Antibody Fv variants against a bacterial DUF5655 domain-containing protein

The target is a bacterial DUF5655 domain-containing protein: MLLSLLSQYLEEVEAIINKLREVYVESYEEEVLAPDRINLQIRIRFLTGYLLELNEAVVVESAQLKYLSYRYHFQDKQNHLIFRYDNAPHFPNLDSFPHHKHLKNKVIATHKPSIDEVVQEVDRFITN

The starting Fv, numbered sequentially along each chain, is: VH: QVQLVQSGAEVKKPGASVKVSCKASGYSGLRYLVNWMRQAPGQGLEWMGWISTEDRSTTYADKFQGRVTFTLDTSISTAYMELSRLRSDDTAVYYCARGPTPRPSLMYWGQGTLVTVSS VL: DVVMTQSPLSLPVTLGQPASISCRSSQSLLYKGLLSLLHWYLQKPGQSPQLLIYLAEFRASGVPDRFSGSGSGTDFTLKISRVEAEDVGVYYCMQDLQTPLTFGQGTKLEIK

This is the structural model for those sequences.
């Protein structure tokens, strides 16, 4: 049985994905490792050809969600990176360490976005 | 993670009805369509229709309109397909299938239910 | 209704050799001029169908890279670069652009 904070979070993510139109959701996997610990993996192909991958390892600590790891990856039809947010500890010189955003040719400092913020950024990119 | 388990094989006489169940296991909070297909022995796949978990609306292939009914029991995560006025050419393996969302339509498949109609 | 026509219907292949399967639809499967809503399935002996390729060209998760799909509009091709024993079964194309959902007749791949 999941803690209510995690089940509420998963329902919020589901609501975000359920609002998407003109998408082909390739996978939606929720792996429960403990009542306070989940892995989430979502792959979304837009009918424009873009791919969005959402990966998270989430735990409840001190009545709050903690994101042990995340990777939000967005690419075009030809598999060229458009952007990726992750917290892999490879860029210790960034002010946001371990959080960072990959662009085509550079890595920049960033706060961790929510899944909703990533989806909104993707929507803006696709519609512009 | 989503697994679809169907009810067991059935033997029916012409004119009877059959009701096949399809129970989903694993976590799924997304809205989706439950599709039903059949496959006669040695033949290809034929789509029978779908039912929406969002509003229980149905779409039936014309061939089955009037003979098939899809229903849902969300309390036990189970979809049902009932086919009436059976005839020998309804002998087939019946499949349920769905995606994590309405598209892709047919990612997760049940194991199939053999329905044999013979006199 | 959209009619899906596959060729060949029977495909004996030598292990390790390439294989190619064609699917033609009776009308364009392009969604708003973007991607084609054409998908490929493999039904291994005694099993349910499994998704291989979606939207004509993208491999489903866990599908080996020896499988590739191509084509757009009405003409589509599934290729296996090097056939393995586990690839035996019946291959179906399917469209979900409009109801009724329709399948090709199937292509039975066998090792000769």
């Amino acid at each position: 049985m999941l803690l209510s904070l995690l089940s509420q979070y998963l329902e919020e993510v589901e609501a975000i994905i359920n609002k998407l139109r003109e998408v082909y959701v390739e996978s939606y996997e929720e792996e429960v490792l403990a009542p306070d610990r989940i892995n989430l993996q979502i792959r979304i192909r837009f009918l424009t050809g873009y791919l969005l991958e959402l990966n998270e390892a989430v735990v409840v600590e001190s009545a709050q969600l903690k994101y042990l790891s995340y990777r939000y990856h967005f690419q075009d039809k030809q598999n060229h990176l458009i952007f990726r947010y992750d917290n892999a500890p490879h860029f210790p010189n960034l002010d946001s360490f371990p959080h960072h955003k990959h662009l085509k040719n550079k890595v920049i400092a960033t706060h961790k976005p929510s899944i909703d913020e990533v989806v909104q950024e993707v929507d803006r990119f696709i519609t512009n | 993670q989503v697994q679809l388990v169907q009810s067991g094989a059935e033997v029916k006489k012409p004119g009877a009805s059959v009701k096949v169940s399809c129970k989903a296991s694993g976590y799924s909070g997304l809205r989706y369509l439950v599709n039903w297909m059949r496959q006669a022995p040695g033949q290809g796949l034929e789509w029978m229709g779908w039912i929406s978990t969002e509003d229980r609306s149905t779409t039936y292939a014309d061939k089955f309109q009037g003979r098939v009914t899809f229903t849902l029991d969300t309390s036990i995560s189970t979809a049902y397909m009932e086919l009436s006025r059976l005839r020998s050419d309804d002998t087939a393996v019946y499949y349920c299938a769905r995606g994590p969302t309405p598209r892709p339509s047919l990612m997760y498949w049940g194991q199939g239910t053999l329905v044999t109609v013979s006199s | 209704d959209v009619v899906m026509t596959q060729s060949p219907l029977s495909l004996p292949v030598t292990l390790g050799q390439p294989a190619s399967i064609s699917c033609r639809s009776s009308q364009s499967l392009l969604y708003k001029g973007l991607l084609s809503l054409l998908h490929w399935y493999l039904q291994k002996p005694g099993q349910s169908p499994q998704l291989l390729i979606y939207l004509a060209e993208f491999r489903a998760s866990g599908v080996p890279d020896r499988f590739s799909g191509s084509g757009s509009g009405t003409d589509f091709t599934l290729k296996i670069s090097r056939v393995e024993a586990e690839d035996v079964g019946v291959y179906y194309c399917m469209q979900d652009l409009q109801t009724p959902l329709t399948f090709g007749q199937g292509t039975k791949l066998e090792i000769k």

Every structure and effect on binding described here comes from computation, not experiment.

1. The first design combines VL L55N and D96E. VL L55, in CDR-L2, rests against target Y24 and L47, while VL D96, in CDR-L3, only grazes that tyrosine. With these mutations, the complex is predicted to form far less readily, so the start remains the working design. No reliable pose emerges. Putting a polar amide against two bulky hydrophobic side chains is a plausible cause, but this pair cannot separate the mutations.

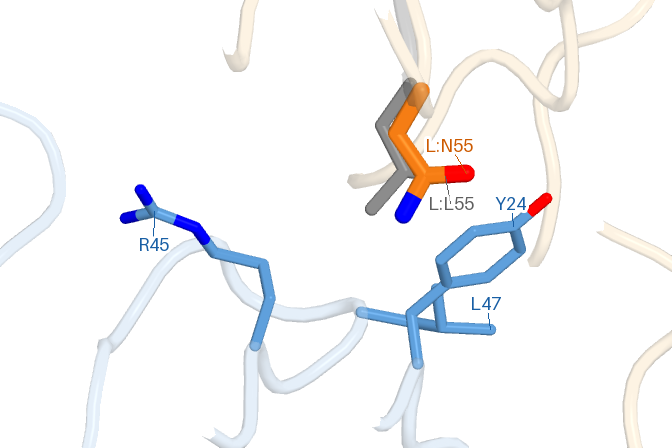
VL L55N overlaid on the earlier pose near target Y24, R45 and L47, with the old side chain gray, the new one orange and target residues blue. Only one of the repeated predictions is pictured each time, with dashes for its possible hydrogen bonds; a bond that most other predictions lack is treated as absent in the text.

2. Next come VL L35I, in CDR-L1, and VL F58M, in CDR-L2. The leucine touches target L47, and the phenylalanine lies against target R45 and K77. The mutations severely undermine the modelled interaction and are dropped. The pose is too uncertain to read. Both replacements are hydrophobic, which suggests that shape matters at one or both positions.

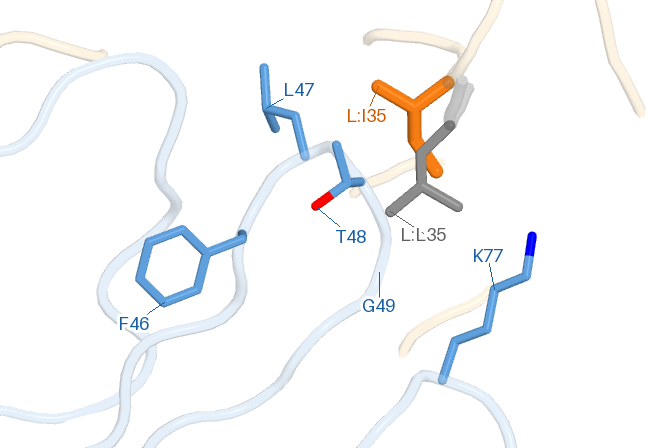
VL L35I beside target F46, L47, T48 and G49.

3. VL F58D alone replaces the ring that meets target R45 and K77. The binding prediction is a large loss, and the phenylalanine stays. Again there is no dependable pose. An acid might seem suited to two basic residues, but they probably favor a broad aromatic face, which offers packing along their side chains and possibly cation–π attraction.

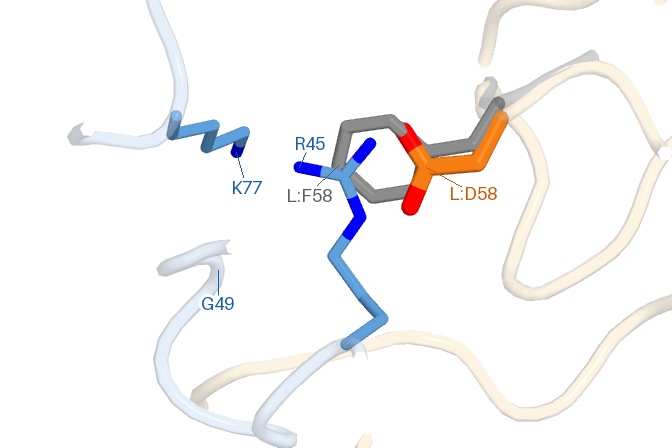
VL F58D overlaid on the earlier pose near target R45, G49 and K77.

4. In CDR-H3, VH T101Y accompanies R103V. The threonine contacts target V25; the arginine lies along target Y24 and makes a backbone hydrogen bond with V25. The complex is expected to form about as readily, and the working design stands. The new tyrosine finds no lasting partner and the valine only brushes target V23 and Y24. VH R31 gains contact with target N18, perhaps compensating.

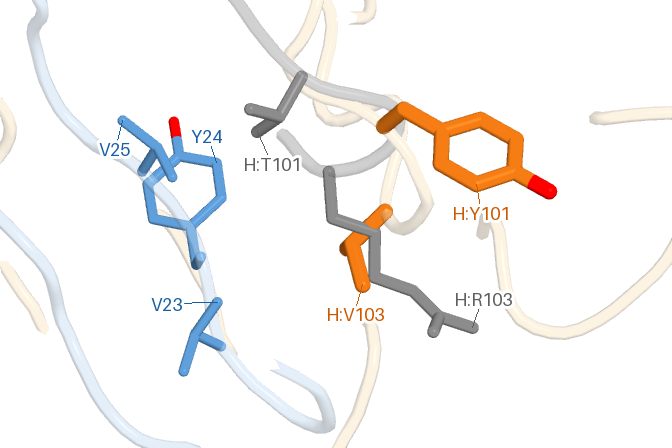
VH R103V and T101Y with target V23, Y24 and V25.

5. VL L35F enlarges the leucine sitting against target L47. The mutation weakens the predicted interaction and is not kept. The ring retains that contact and also reaches target T48 and G49, so the contacts alone do not explain the loss. Its bulk may fit this loop poorly.

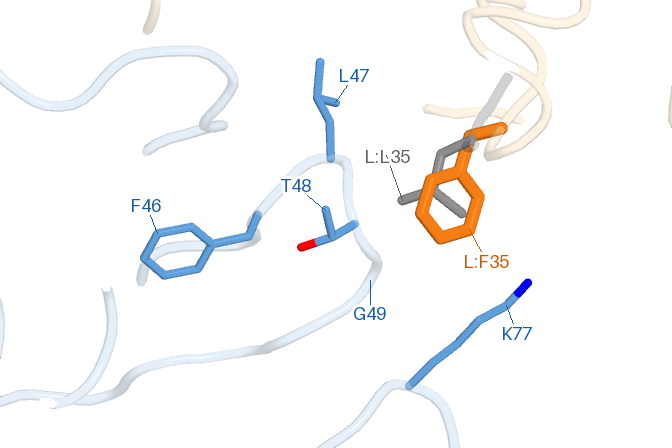
VL L35F beside target F46, L47, T48 and G49.

6. VH S105L changes a CDR-H3 serine at the fringe of target Y24. The computed binding call is a gain, and this becomes the working design. The leucine packs against the tyrosine, as VL L37 now does, while VL Y54 loses that contact. A more complete nonpolar surround for the ring probably accounts for the benefit.

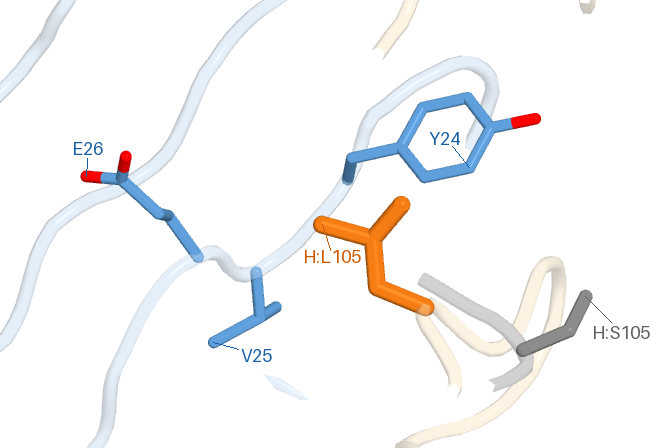
VH S105L with target Y24, V25 and E26.

7. VH T101G and M107K follow, both in CDR-H3. By now the threonine has no stable target contact, and the methionine just reaches target E26. With both mutations, the complex is predicted to form more readily, and they are carried forward. The lysine hydrogen-bonds to the backbone of target E26, and the glycine skims V25. The new bond is an attractive explanation, though glycine may also let the loop settle.

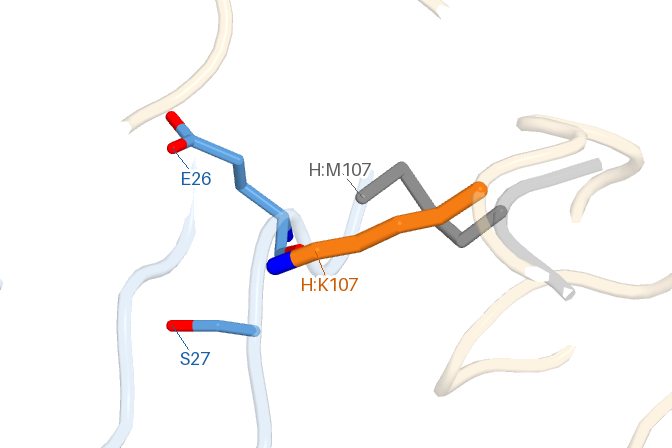
VH M107K with target E26 and S27.

8. VH G101E and K107P alter the same positions, one lightly touching target V25, the other bonded to the target E26 backbone. Together they undermine the modelled interaction, so glycine and lysine remain. The glutamate has no consistent partner, and the proline packs against E26 but cannot donate a hydrogen bond. That missing bond, or a stiffer loop, could be responsible.

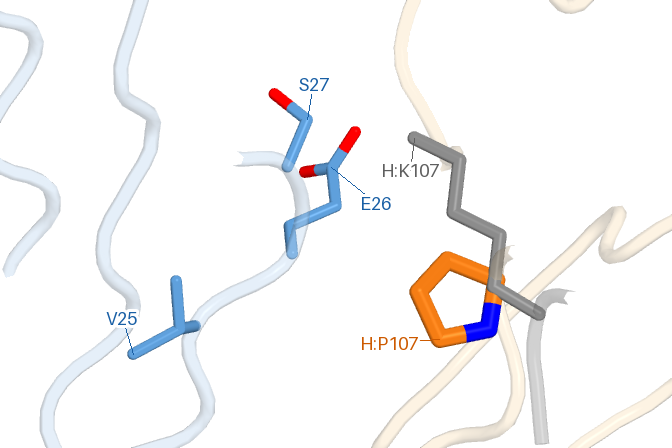
VH K107P with target V25, E26 and S27.

9. VL D96E now appears alone, at an aspartate that has come to hydrogen-bond and pack with target Y24. The binding prediction is essentially no change, and the working design keeps aspartate. Glutamate preserves both contacts, so the extra methylene seems tolerated. This points to VL L55N as the problem in design 1, although the background differs.

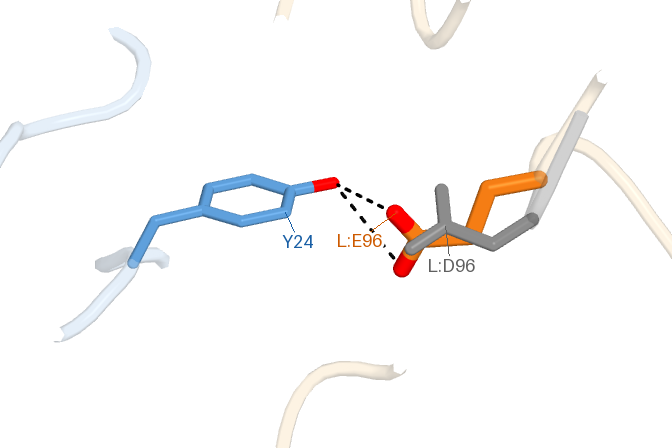
VL D96E beside target Y24.

10. This design pairs VH R31P, in CDR-H1, with VL A60L, in CDR-L2. The arginine rests on target N18, and the alanine hardly reaches target E26. The complex is expected to form more readily, and both mutations join the working design. Proline keeps the N18 contact, leucine packs against E26, and VL L35 gains a backbone hydrogen bond with target L47. A steadier loop and fuller packing may each contribute, but neither mutation is tested alone.

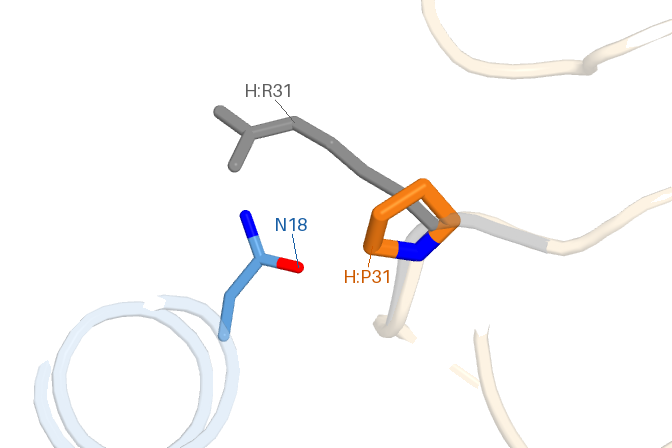
VH R31P beside target N18.

11. VH L105S and VL L35V shrink two leucines, the first against target Y24, the second packed and backbone-bonded to target L47. The predicted interaction weakens, and both leucines are retained. Serine and valine still touch their partners, but the backbone bond disappears and VL L37 loses both target residues. The smaller side chains probably loosen this shared cluster.

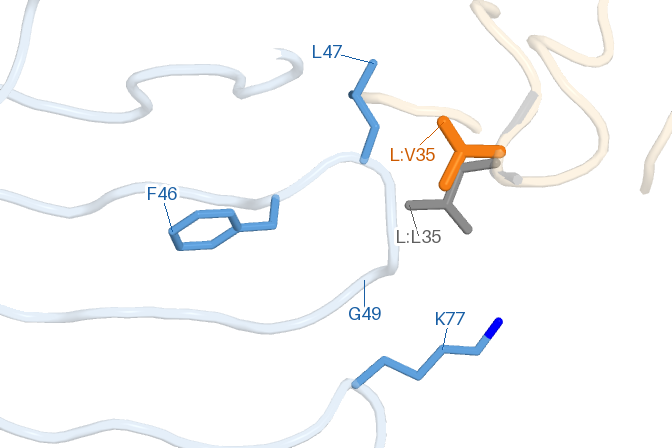
VL L35V with target F46, L47, G49 and K77.

12. VL L34V and F58I change a CDR-L1 leucine covering target L47 and T48, and the ring against target R45 and K77. The computed call is a large loss of binding, and neither is adopted. Valine keeps only T48 and isoleucine only R45, while VL L35 and L37 also let go of target L47. These β-branched replacements seem to lack the necessary reach.

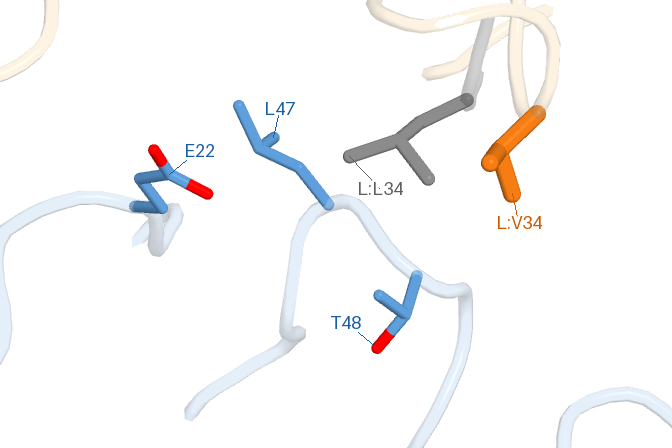
VL L34V with target E22, L47 and T48.

13. VL L55Y comes with R59K, also in CDR-L2. The leucine bridges target Y24 and L47, and the arginine is marginally in touch with target E26. With these mutations, the complex is predicted to form far less readily, leaving the working design unchanged. Lysine stays peripheral and tyrosine adds target R45, but VL L35 loses its backbone bond and VL L37 leaves target Y24. The larger ring may displace its neighbors.

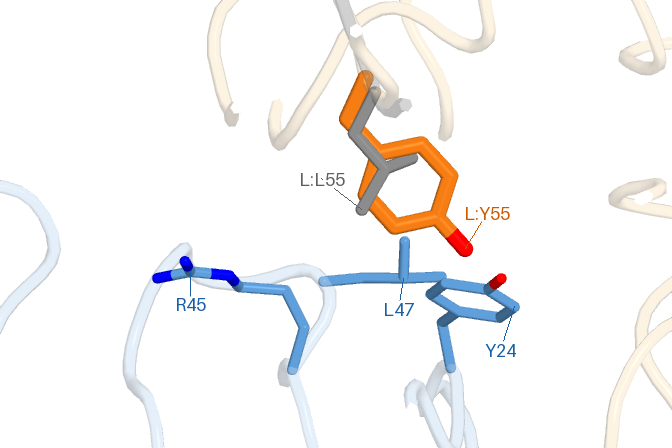
VL L55Y with target Y24, R45 and L47.

14. VL Y31R is combined with L55D. The tyrosine, in CDR-L1, hydrogen-bonds to target E22 and lies against it and L47; the leucine contacts target Y24 and L47. The pair greatly undermines the modelled interaction and is set aside. Arginine forms a salt bridge with E22 and still touches L47, but aspartate holds no steady contact. Lost hydrophobic packing at VL 55 is the likelier cause, echoing design 1.

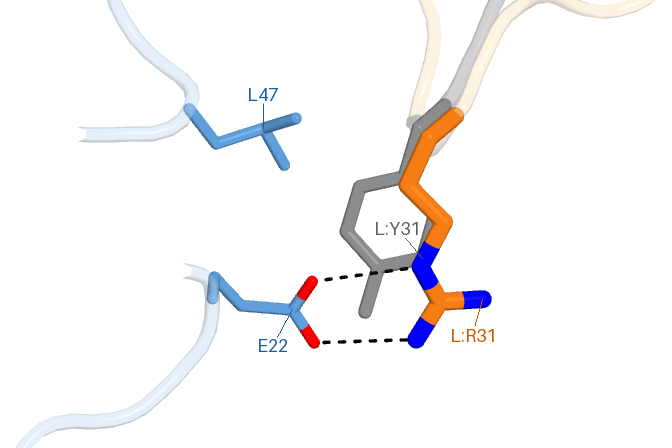
VL Y31R with target E22 and L47.

15. VH P100A and VL D96N change a CDR-H3 proline lying on target V25 and S27, and the aspartate bonded to target Y24. The binding prediction is a loss, so neither is kept. Both replacements preserve those contacts, leaving the cause unclear, though VL L37 loses target L47. A looser loop or a weaker, uncharged hydrogen bond is possible.

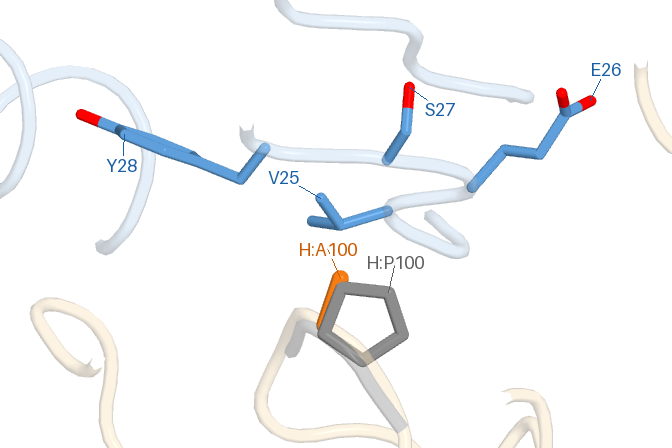
VH P100A with target V25, E26, S27 and Y28.

The best overall is design 10, predicted to bind far better than the start. It carries VH R31P, T101G, S105L and M107K with VL A60L: VH: QVQLVQSGAEVKKPGASVKVSCKASGYSGLPYLVNWMRQAPGQGLEWMGWISTEDRSTTYADKFQGRVTFTLDTSISTAYMELSRLRSDDTAVYYCARGPGPRPLLKYWGQGTLVTVSS VL: DVVMTQSPLSLPVTLGQPASISCRSSQSLLYKGLLSLLHWYLQKPGQSPQLLIYLAEFRLSGVPDRFSGSGSGTDFTLKISRVEAEDVGVYYCMQDLQTPLTFGQGTKLEIK

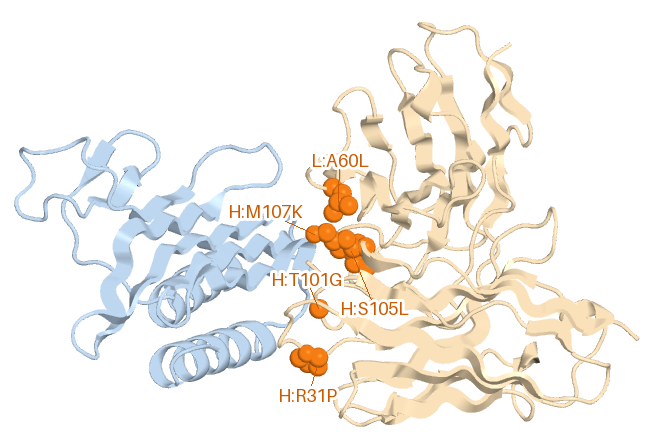
The final complex, with the target pale blue, the binder pale orange and side chains differing from the start as orange spheres.

The predictions favor a close hydrophobic fit around target Y24 and L47, supplied by leucines at VL 34, 35, 37 and 55 and VH 105, with phenylalanine at VL 58 against target R45 and K77. Nearby, VH L30 and P31 cover the target helix around N18, and VH P100 rests on target V25 and S27.

Polar partners border this core: VL Y31 and K32 for target E22, VL E57 for target K77, and either acid at VL 96 for target Y24. Around target E26, the favored design has a hydrogen-bond donor, lysine, at VH 107 and leucine at VL 60, although each arrives with a second mutation.

The predictions argue against shrinking, β-branching or enlarging the core leucines tested, making VL 55 polar, or removing the ring at VL 58. Much of that evidence comes from paired mutations, but it suggests that the right shape matters more here than extra contacts or a matching charge.